Side-chain replacements in a minibinder for tubulin-specific chaperone A

The target is tubulin-specific chaperone A from Tilletia.

Target sequence: MSANILRQLKIKTGVVSRLIKEETSYEKEAEKQEAHIQSLIQKGEDEWTINKQKQVLKESRDMIPDTTRRLTAAVSDLELVLEGLDEEASQSNEAQAARETLKEAAKARQEAGGPSAE

Starting binder sequence: GKLDFRAYEGPPDEDYSRVIEVYRGDGLAMVILYNKKGKLDEIFPDEEFLEKYFTEEEQEELVKRVIELYKNGKDSPEEVKKVFEEV

Folding the sequences together gives this model.
Amino acid sequence: MSANILRQLKIKTGVVSRLIKEETSYEKEAEKQEAHIQSLIQKGEDEWTINKQKQVLKESRDMIPDTTRRLTAAVSDLELVLEGLDEEASQSNEAQAARETLKEAAKARQEAGGPSAE
Amino acid sequence: GKLDFRAYEGPPDEDYSRVIEVYRGDGLAMVILYNKKGKLDEIFPDEEFLEKYFTEEEQEELVKRVIELYKNGKDSPEEVKKVFEEV
């Protein structure tokens, strides 16, 4: 059981980590696209071009809630695995990495879920 | 349910070169790992999901087909999804 569970921890930790990065990436892309749209508006570009770009922005923004739901599910799954560890597995490097990644996930959610500092 | 696939490059400091994550809705159903030589190394299935939707023979066929896609450089998330839908 021990070696298999440690590998499971490593894999699930990676999933959480990738979802955190993906959420940040979509947020950053949406910011860039919004700035791009404002540039097109200031330049007097045609309405069709601007509306196409607004649709692209909307599609990017729509990915953020999906990623957040998957991150929430992945966090819950990793927490469940951690709760089920015996004492030896709980002291493993894999378990410690999982806990650090869960701290990162909690921090990321606090920033995303709270009111904007702006 | 509907399946969604995400493919990622492995971090430089890990023992794998590529990861394919398979989602059913918001839940992770499978992780497919490729080693640093670019070969399929490990599949970490959610056995509950696979047993609910696929026989053991179908699971083996899924693995075999994903390996074939990877060998031919055609293992995009869309192509991997087609394999799951065909089985």

All structures and outcomes here are computed predictions rather than measurements, and real binding may differ.

The first mutant is D4R/R6L. The binder's Asp4, in a loop, lies against target Arg70 and forms a salt bridge with it, while its Arg6, on strand 1, pairs with target Glu22 but sits near the like charge of Arg70. The mutant is predicted to destabilize the complex, so the starting design remains the baseline. No reliable binding mode emerges. Reversing a charge beside Arg70 and removing the partner of Glu22 could both contribute.

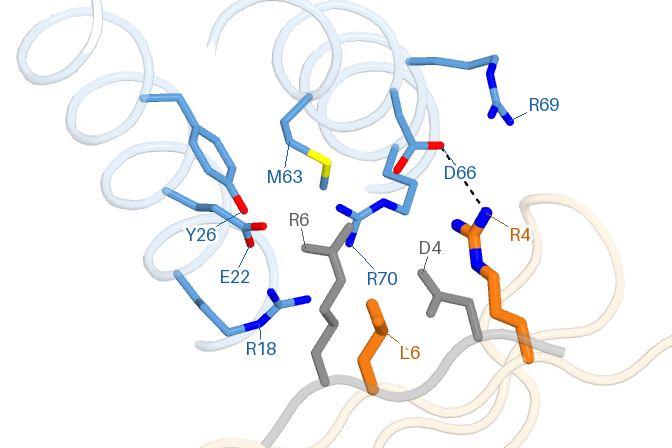
D4R/R6L near target Glu22, Asp66 and Arg70, with old side chains in gray, new ones in orange and target residues in blue. Dashes in these pictures mark polar contacts in a single prediction; the description keeps to bonds found in a majority of the models.

E21K/V31G changes the binder's sheet. Glu21, on strand 2, touches target Val15 and makes a salt bridge to Arg18, and Val31, on strand 3, rests on target Ile11. The complex is predicted to be less stable, and the binder cannot be placed with confidence. Lysine may repel Arg18, while glycine gives up a hydrophobic contact and generally suits a strand poorly.

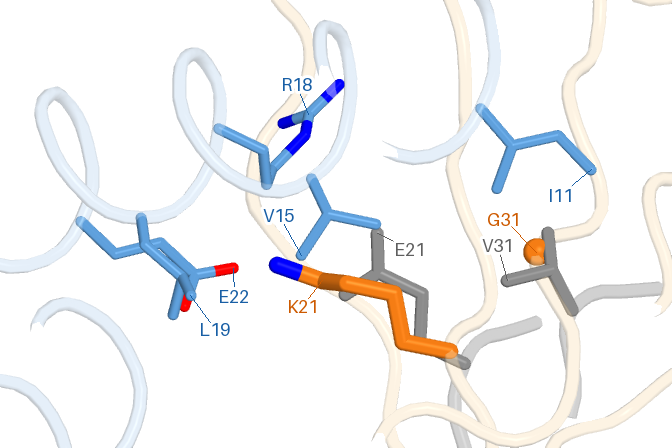
E21K/V31G with target Ile11, Val15 and Arg18.

D4N/E42R replaces two acidic binder residues: Asp4, paired with target Arg70, and Glu42 on strand 4, paired with target Arg7. The prediction is destabilization, with no dependable geometry to inspect. Plausibly these arginines prefer acidic partners, and one is now offered a neutral amide and the other a positive charge.

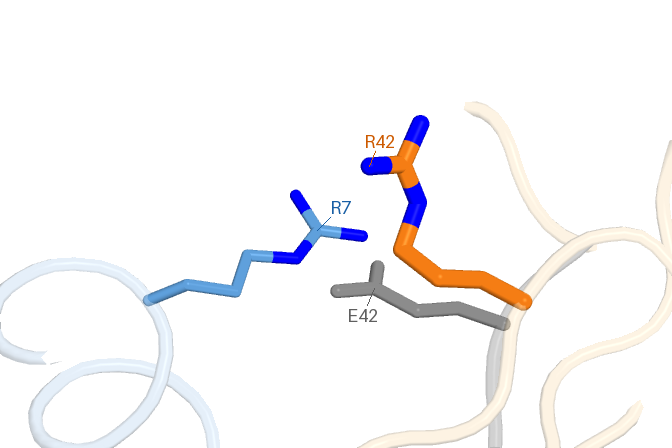
E42R beside target Arg7.

E21Q turns the carboxylate that meets target Val15 and Arg18 into an amide of similar size. It is predicted to stabilize the complex greatly and becomes the baseline. Gln21 keeps the Val15 contact and hydrogen-bonds to Arg18, and the whole binder shifts. Its Tyr8 now lies against target Arg70, while its Pro11 and Asp13 reach target Arg18, the latter through a salt bridge. Binder Asp4 and Arg6 lose their original salt bridges. The gain may owe more to this new seating than to the amide itself.

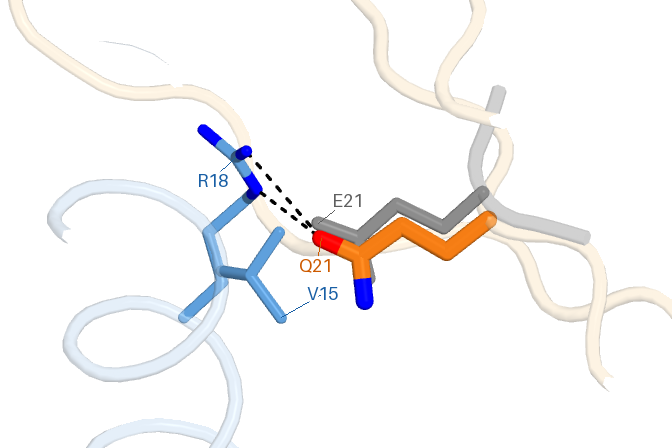
E21Q with target Val15 and Arg18.

In Y16F/L33I, the binder's loop residue Tyr16 starts out only grazing target Lys10 and Arg18, and its Leu33, on strand 3, brushes Ile11 and Arg18. The pair is predicted to destabilize the complex severely, leaving no well-defined arrangement. Such light contacts do not explain so large a loss. The tyrosine hydroxyl or the shape of leucine may help organize the binder itself.

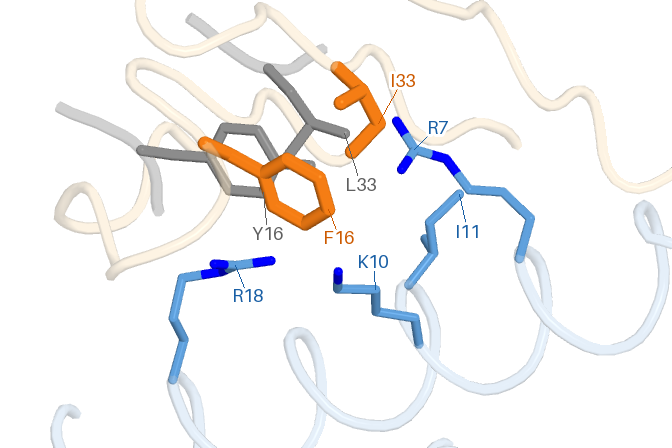
Y16F/L33I near target Arg7, Lys10, Ile11 and Arg18.

D26A/F44Y alters binder Asp26, a loop residue skimming target Arg69, Arg70 and Ala73, and binder Phe44, which lies on strand 4 against target Arg7, Gln8 and Ile11. This mutant is predicted to stabilize the complex, and both replacements join the baseline. Ala26 settles against Arg69 and Arg70, while Tyr44 retains the Ile11 contact. A smaller side chain may let the loop approach more closely, although the two effects cannot be separated.

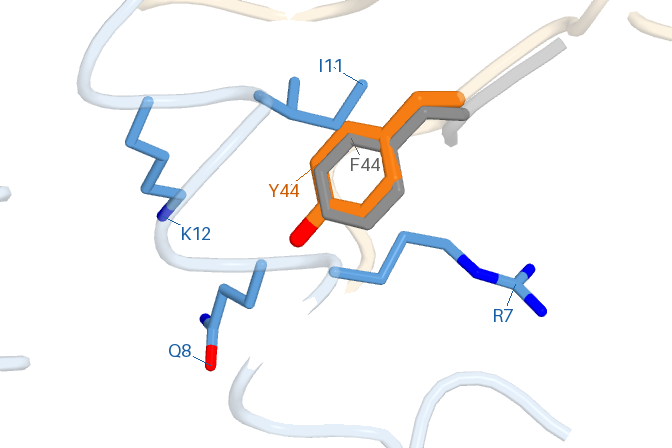
F44Y with target Arg7, Gln8, Ile11 and Lys12.

P12G/Q21E replaces a binder loop proline at the edge of target Lys21, along with the glutamine contacting target Val15 and Arg18. Predicted stability is about the same, and the baseline stays. Glu21 regains its salt bridge to Arg18 and binder Tyr44 reaches target Lys12, but binder Pro11 leaves target Arg18, Lys21 and Glu22. Glutamine's earlier advantage over glutamate therefore seems to depend on the surrounding sequence.

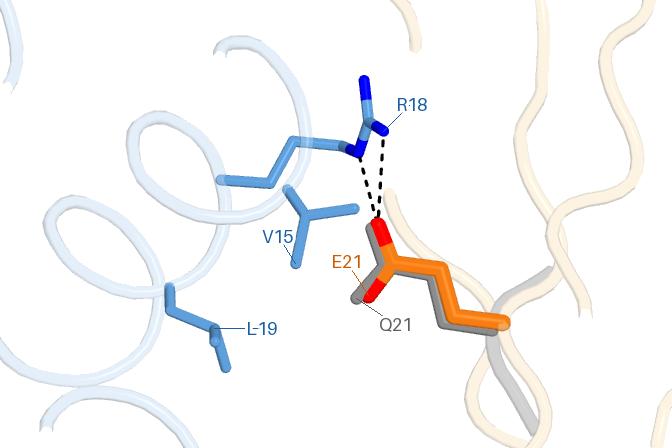
Q21E with target Val15, Arg18 and Leu19.

P45L replaces a proline on the binder's strand 4 that has no persistent contact with the target. Predicted stability is essentially unchanged, and the replacement is not kept. Binder Tyr16 gains a hydrogen bond to target Arg7, but the leucine finds no lasting partner, which probably explains the indifference.

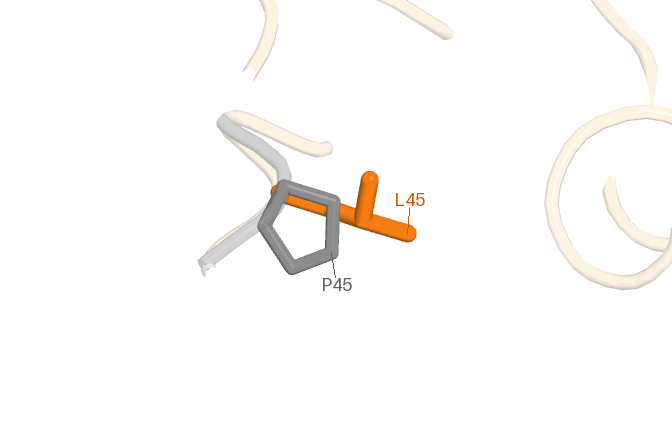
P45L, with no target residue near enough to be drawn.

Q21D/E42D shortens two binder side chains: Gln21, which meets target Val15 and Arg18, and Glu42, which pairs with target Arg7. Together they are predicted to stabilize the complex, giving a new baseline. Asp21 and Asp42 form salt bridges to Arg18 and Arg7, respectively. The backbone of binder Ile43 now hydrogen-bonds to Arg7 as well, and binder Tyr16 and Tyr44 lie against target Lys10 and Lys12. Shorter acids may draw the sheet closer to the target helix, outweighing the loss of some binder Pro11 contacts and of a salt bridge from binder Arg6 to target Asp66.

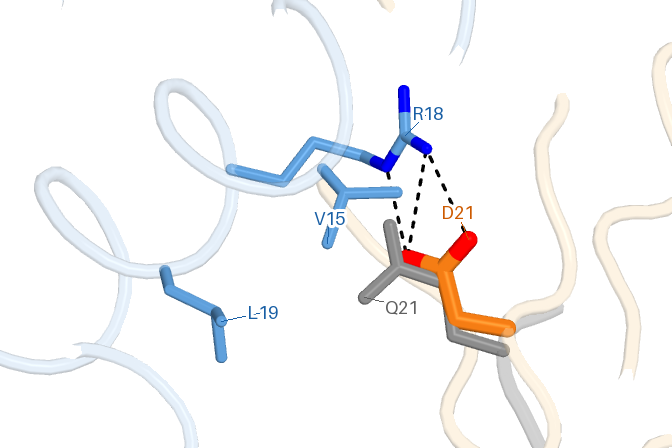
Q21D with target Val15, Arg18 and Leu19.

Y8M/L33F involves binder Tyr8, on strand 1, which hydrogen-bonds to target Asp66 and leans on Arg70, and binder Leu33, which rests on target Ile11. It is predicted to destabilize the complex. Phe33 still meets Ile11, but Met8 makes only glancing contact with target Glu22, Tyr26 and Met63. Binder Tyr16 and Ala26 also come away from target Lys10 and Arg70. Losing the tyrosine's ring and hydroxyl is a likely cause, though the bulkier Phe33 may contribute.

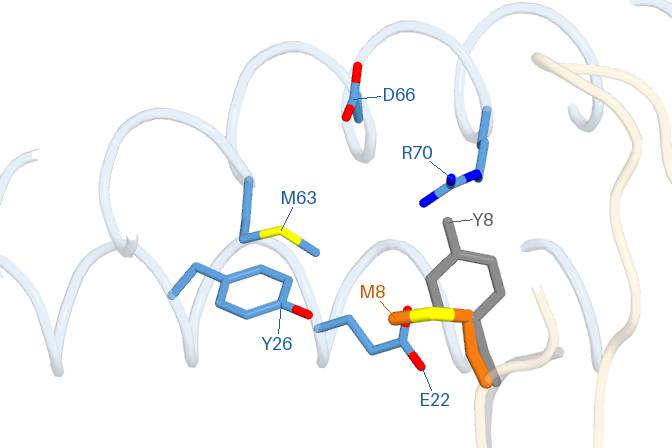
Y8M among target Glu22, Tyr26, Met63, Asp66 and Arg70.

Y23S/D42E changes binder Tyr23, which lies on strand 2 against target Arg70, and lengthens the acid paired with target Arg7. The modelled complex is destabilized. Ser23 hardly reaches Arg70, and binder Ala26 loses that contact too. Glu42 keeps the salt bridge, but the backbone hydrogen bond from binder Ile43 to Arg7 disappears, consistent with the shorter aspartate allowing a closer fit.

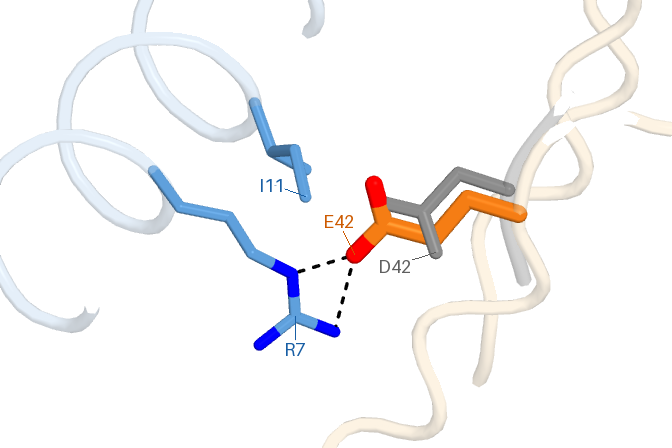
D42E beside target Arg7 and Ile11.

D21L/D46R replaces binder Asp21, the partner of target Arg18, and binder Asp46, a loop residue that pairs with target Lys12 while sitting near target Asp77. The pair is predicted to destabilize the complex. Leu21 merely grazes target Val15, Arg46 gains a salt bridge to Asp77 but faces the positive Lys12, and binder Tyr8 loses its hydrogen bond to target Asp66. The new charge pairs, including binder Arg6 with Asp66, apparently do not repay those lost.

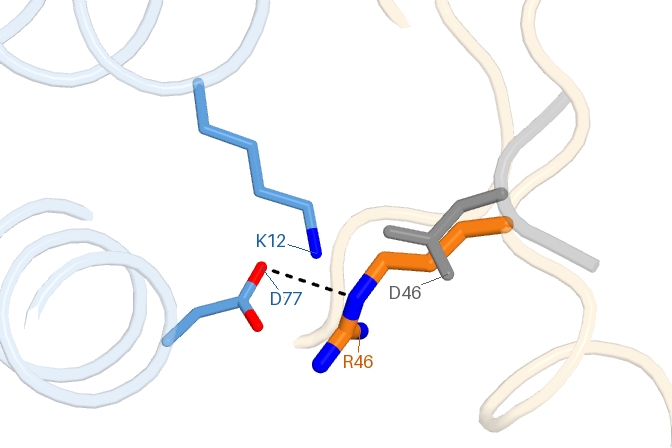
D46R with target Lys12 and Asp77.

Y23W/A26D alters two binder residues that both touch target Arg70. The prediction shows no appreciable change, so the baseline stands. Trp23 spans target Val15, Leu19 and Arg70, while Asp26 contacts target Ala73 instead of Arg70. The larger ring may offset a poorer fit in the loop, or both replacements may be neutral.

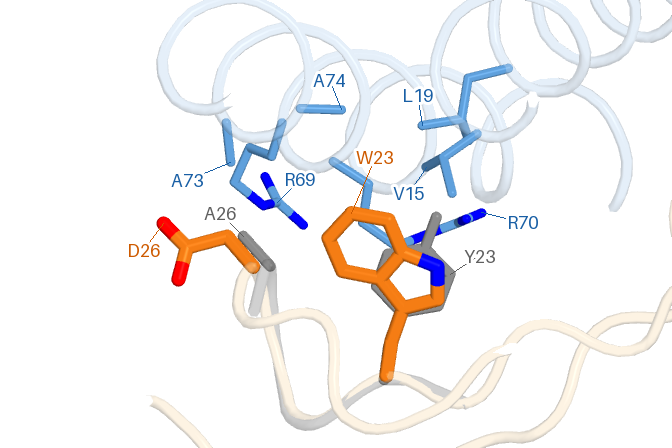
Y23W/A26D near target Val15, Leu19, Arg70 and Ala73.

Y8D/Y44I replaces two binder tyrosines: Tyr8, at target Asp66 and Arg70, and Tyr44, which covers target Arg7, Ile11 and Lys12. It is predicted to destabilize the complex strongly. Asp8 forms a salt bridge with Arg70, but Ile44 holds only Ile11. Binder Ile43 loses its backbone bond to Arg7, and binder Tyr16 leaves target Lys10. A new charge pair seems a poor substitute for broad rings lying along the target's long side chains.

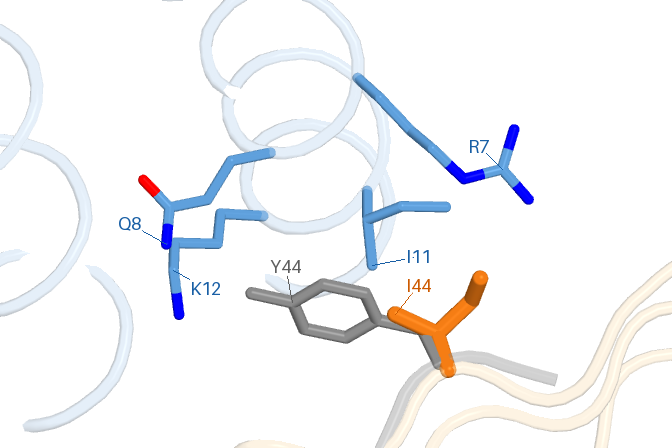
Y44I with target Arg7, Gln8, Ile11 and Lys12.

Y44Q changes only the binder tyrosine spread across target Arg7, Ile11 and Lys12. The complex is predicted to lose stability. Like isoleucine, glutamine keeps just the Ile11 contact, and the backbone bond from binder Ile43 to Arg7 is lost. Here the effect belongs to position 44 alone, suggesting that the ring both covers the helix and steadies the neighboring backbone.

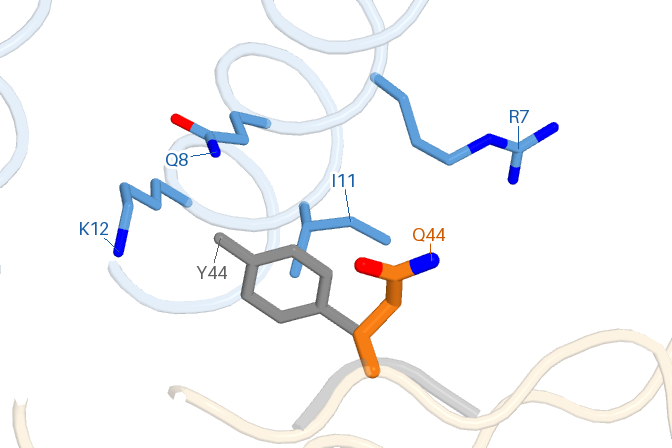
Y44Q with target Arg7, Gln8, Ile11 and Lys12.

D41E/Y44F removes the hydroxyl from that same tyrosine and lengthens binder Asp41, a strand 4 residue without a regular target partner. Predicted stability holds about level, and neither replacement is carried forward. Glu41 remains unengaged, Phe44 covers target Gln8, Ile11 and Lys12, and binder Tyr8 loses its bond to target Asp66. The ring at position 44 appears to matter more than its hydroxyl.

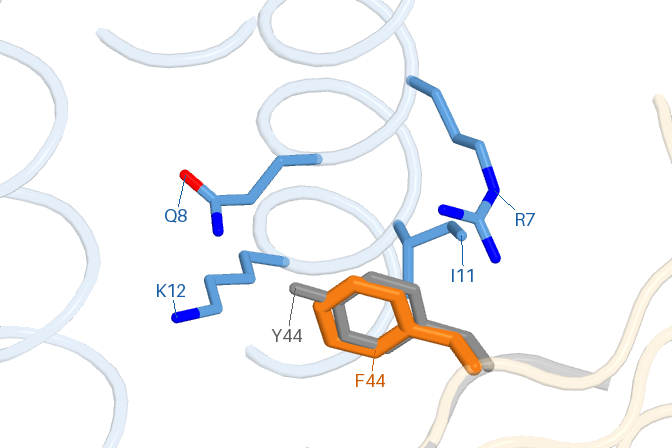
Y44F with target Arg7, Gln8, Ile11 and Lys12.

G1Q/D15E changes the binder's N-terminal glycine, which makes no sustained target contact, and its loop residue Asp15, which pairs with target Lys10. The predicted effect is neutral, and the baseline is retained. Gln1 finds no partner, Glu15 preserves the salt bridge, and binder Tyr16 adds a hydrogen bond to Lys10. This loop seems able to accommodate either acid.

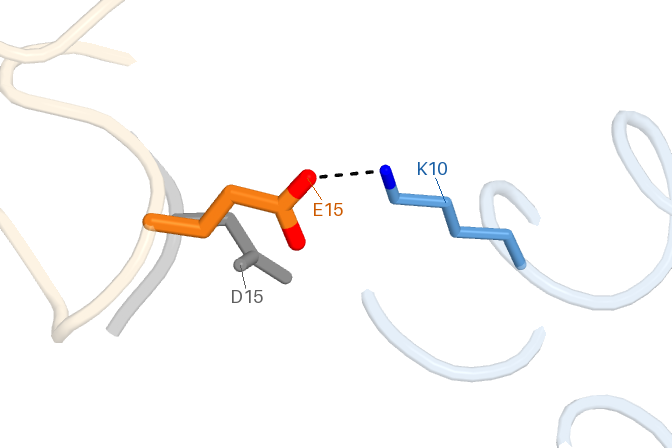
D15E beside target Lys10.

The best design overall is E21D/D26A/E42D/F44Y relative to the start. It is predicted to form a far more stable complex, and its interface is modelled with confidence.

Final binder sequence: GKLDFRAYEGPPDEDYSRVIDVYRGAGLAMVILYNKKGKLDDIYPDEEFLEKYFTEEEQEELVKRVIELYKNGKDSPEEVKKVFEEV

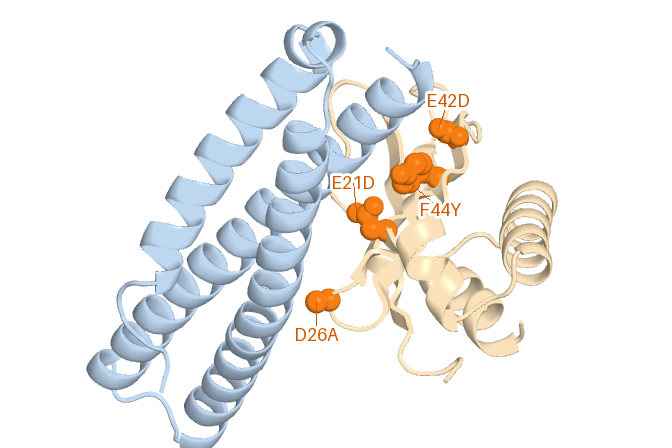
The final complex, with the target in pale blue, the binder in pale orange and side chains that differ from the start as orange spheres.

The predictions favor a binder that meets this basic, helical surface with well-placed acids around a small hydrophobic center. Binder Asp15, Asp21, Asp42 and Asp46 pair with target Lys10, Arg18, Arg7 and Lys12, respectively. Aspartates at 21 and 42 are favored as a pair and come with a backbone hydrogen bond from binder Ile43 to Arg7, although glutamine also serves at 21, and position 15 seems to accept either acid. In the center, binder Leu28 covers target Val15, binder Val31 and Leu33 cover target Ile11, and binder Val19 lies along target Arg18.

Around that center, the predictions favor aromatic side chains on the binder: tyrosine or phenylalanine at 44 over target Ile11 and Lys12, Tyr16 against target Lys10, and Tyr8 with tyrosine or tryptophan at 23 against target Arg70, where the small Ala26 also fits. Only the ring at 44 is tested in isolation, so the other preferences are less certain. The predictions argue against trading these rings for smaller or more flexible side chains, stripping away the packing on target Ile11, or placing positive charges opposite the target's arginines and lysines.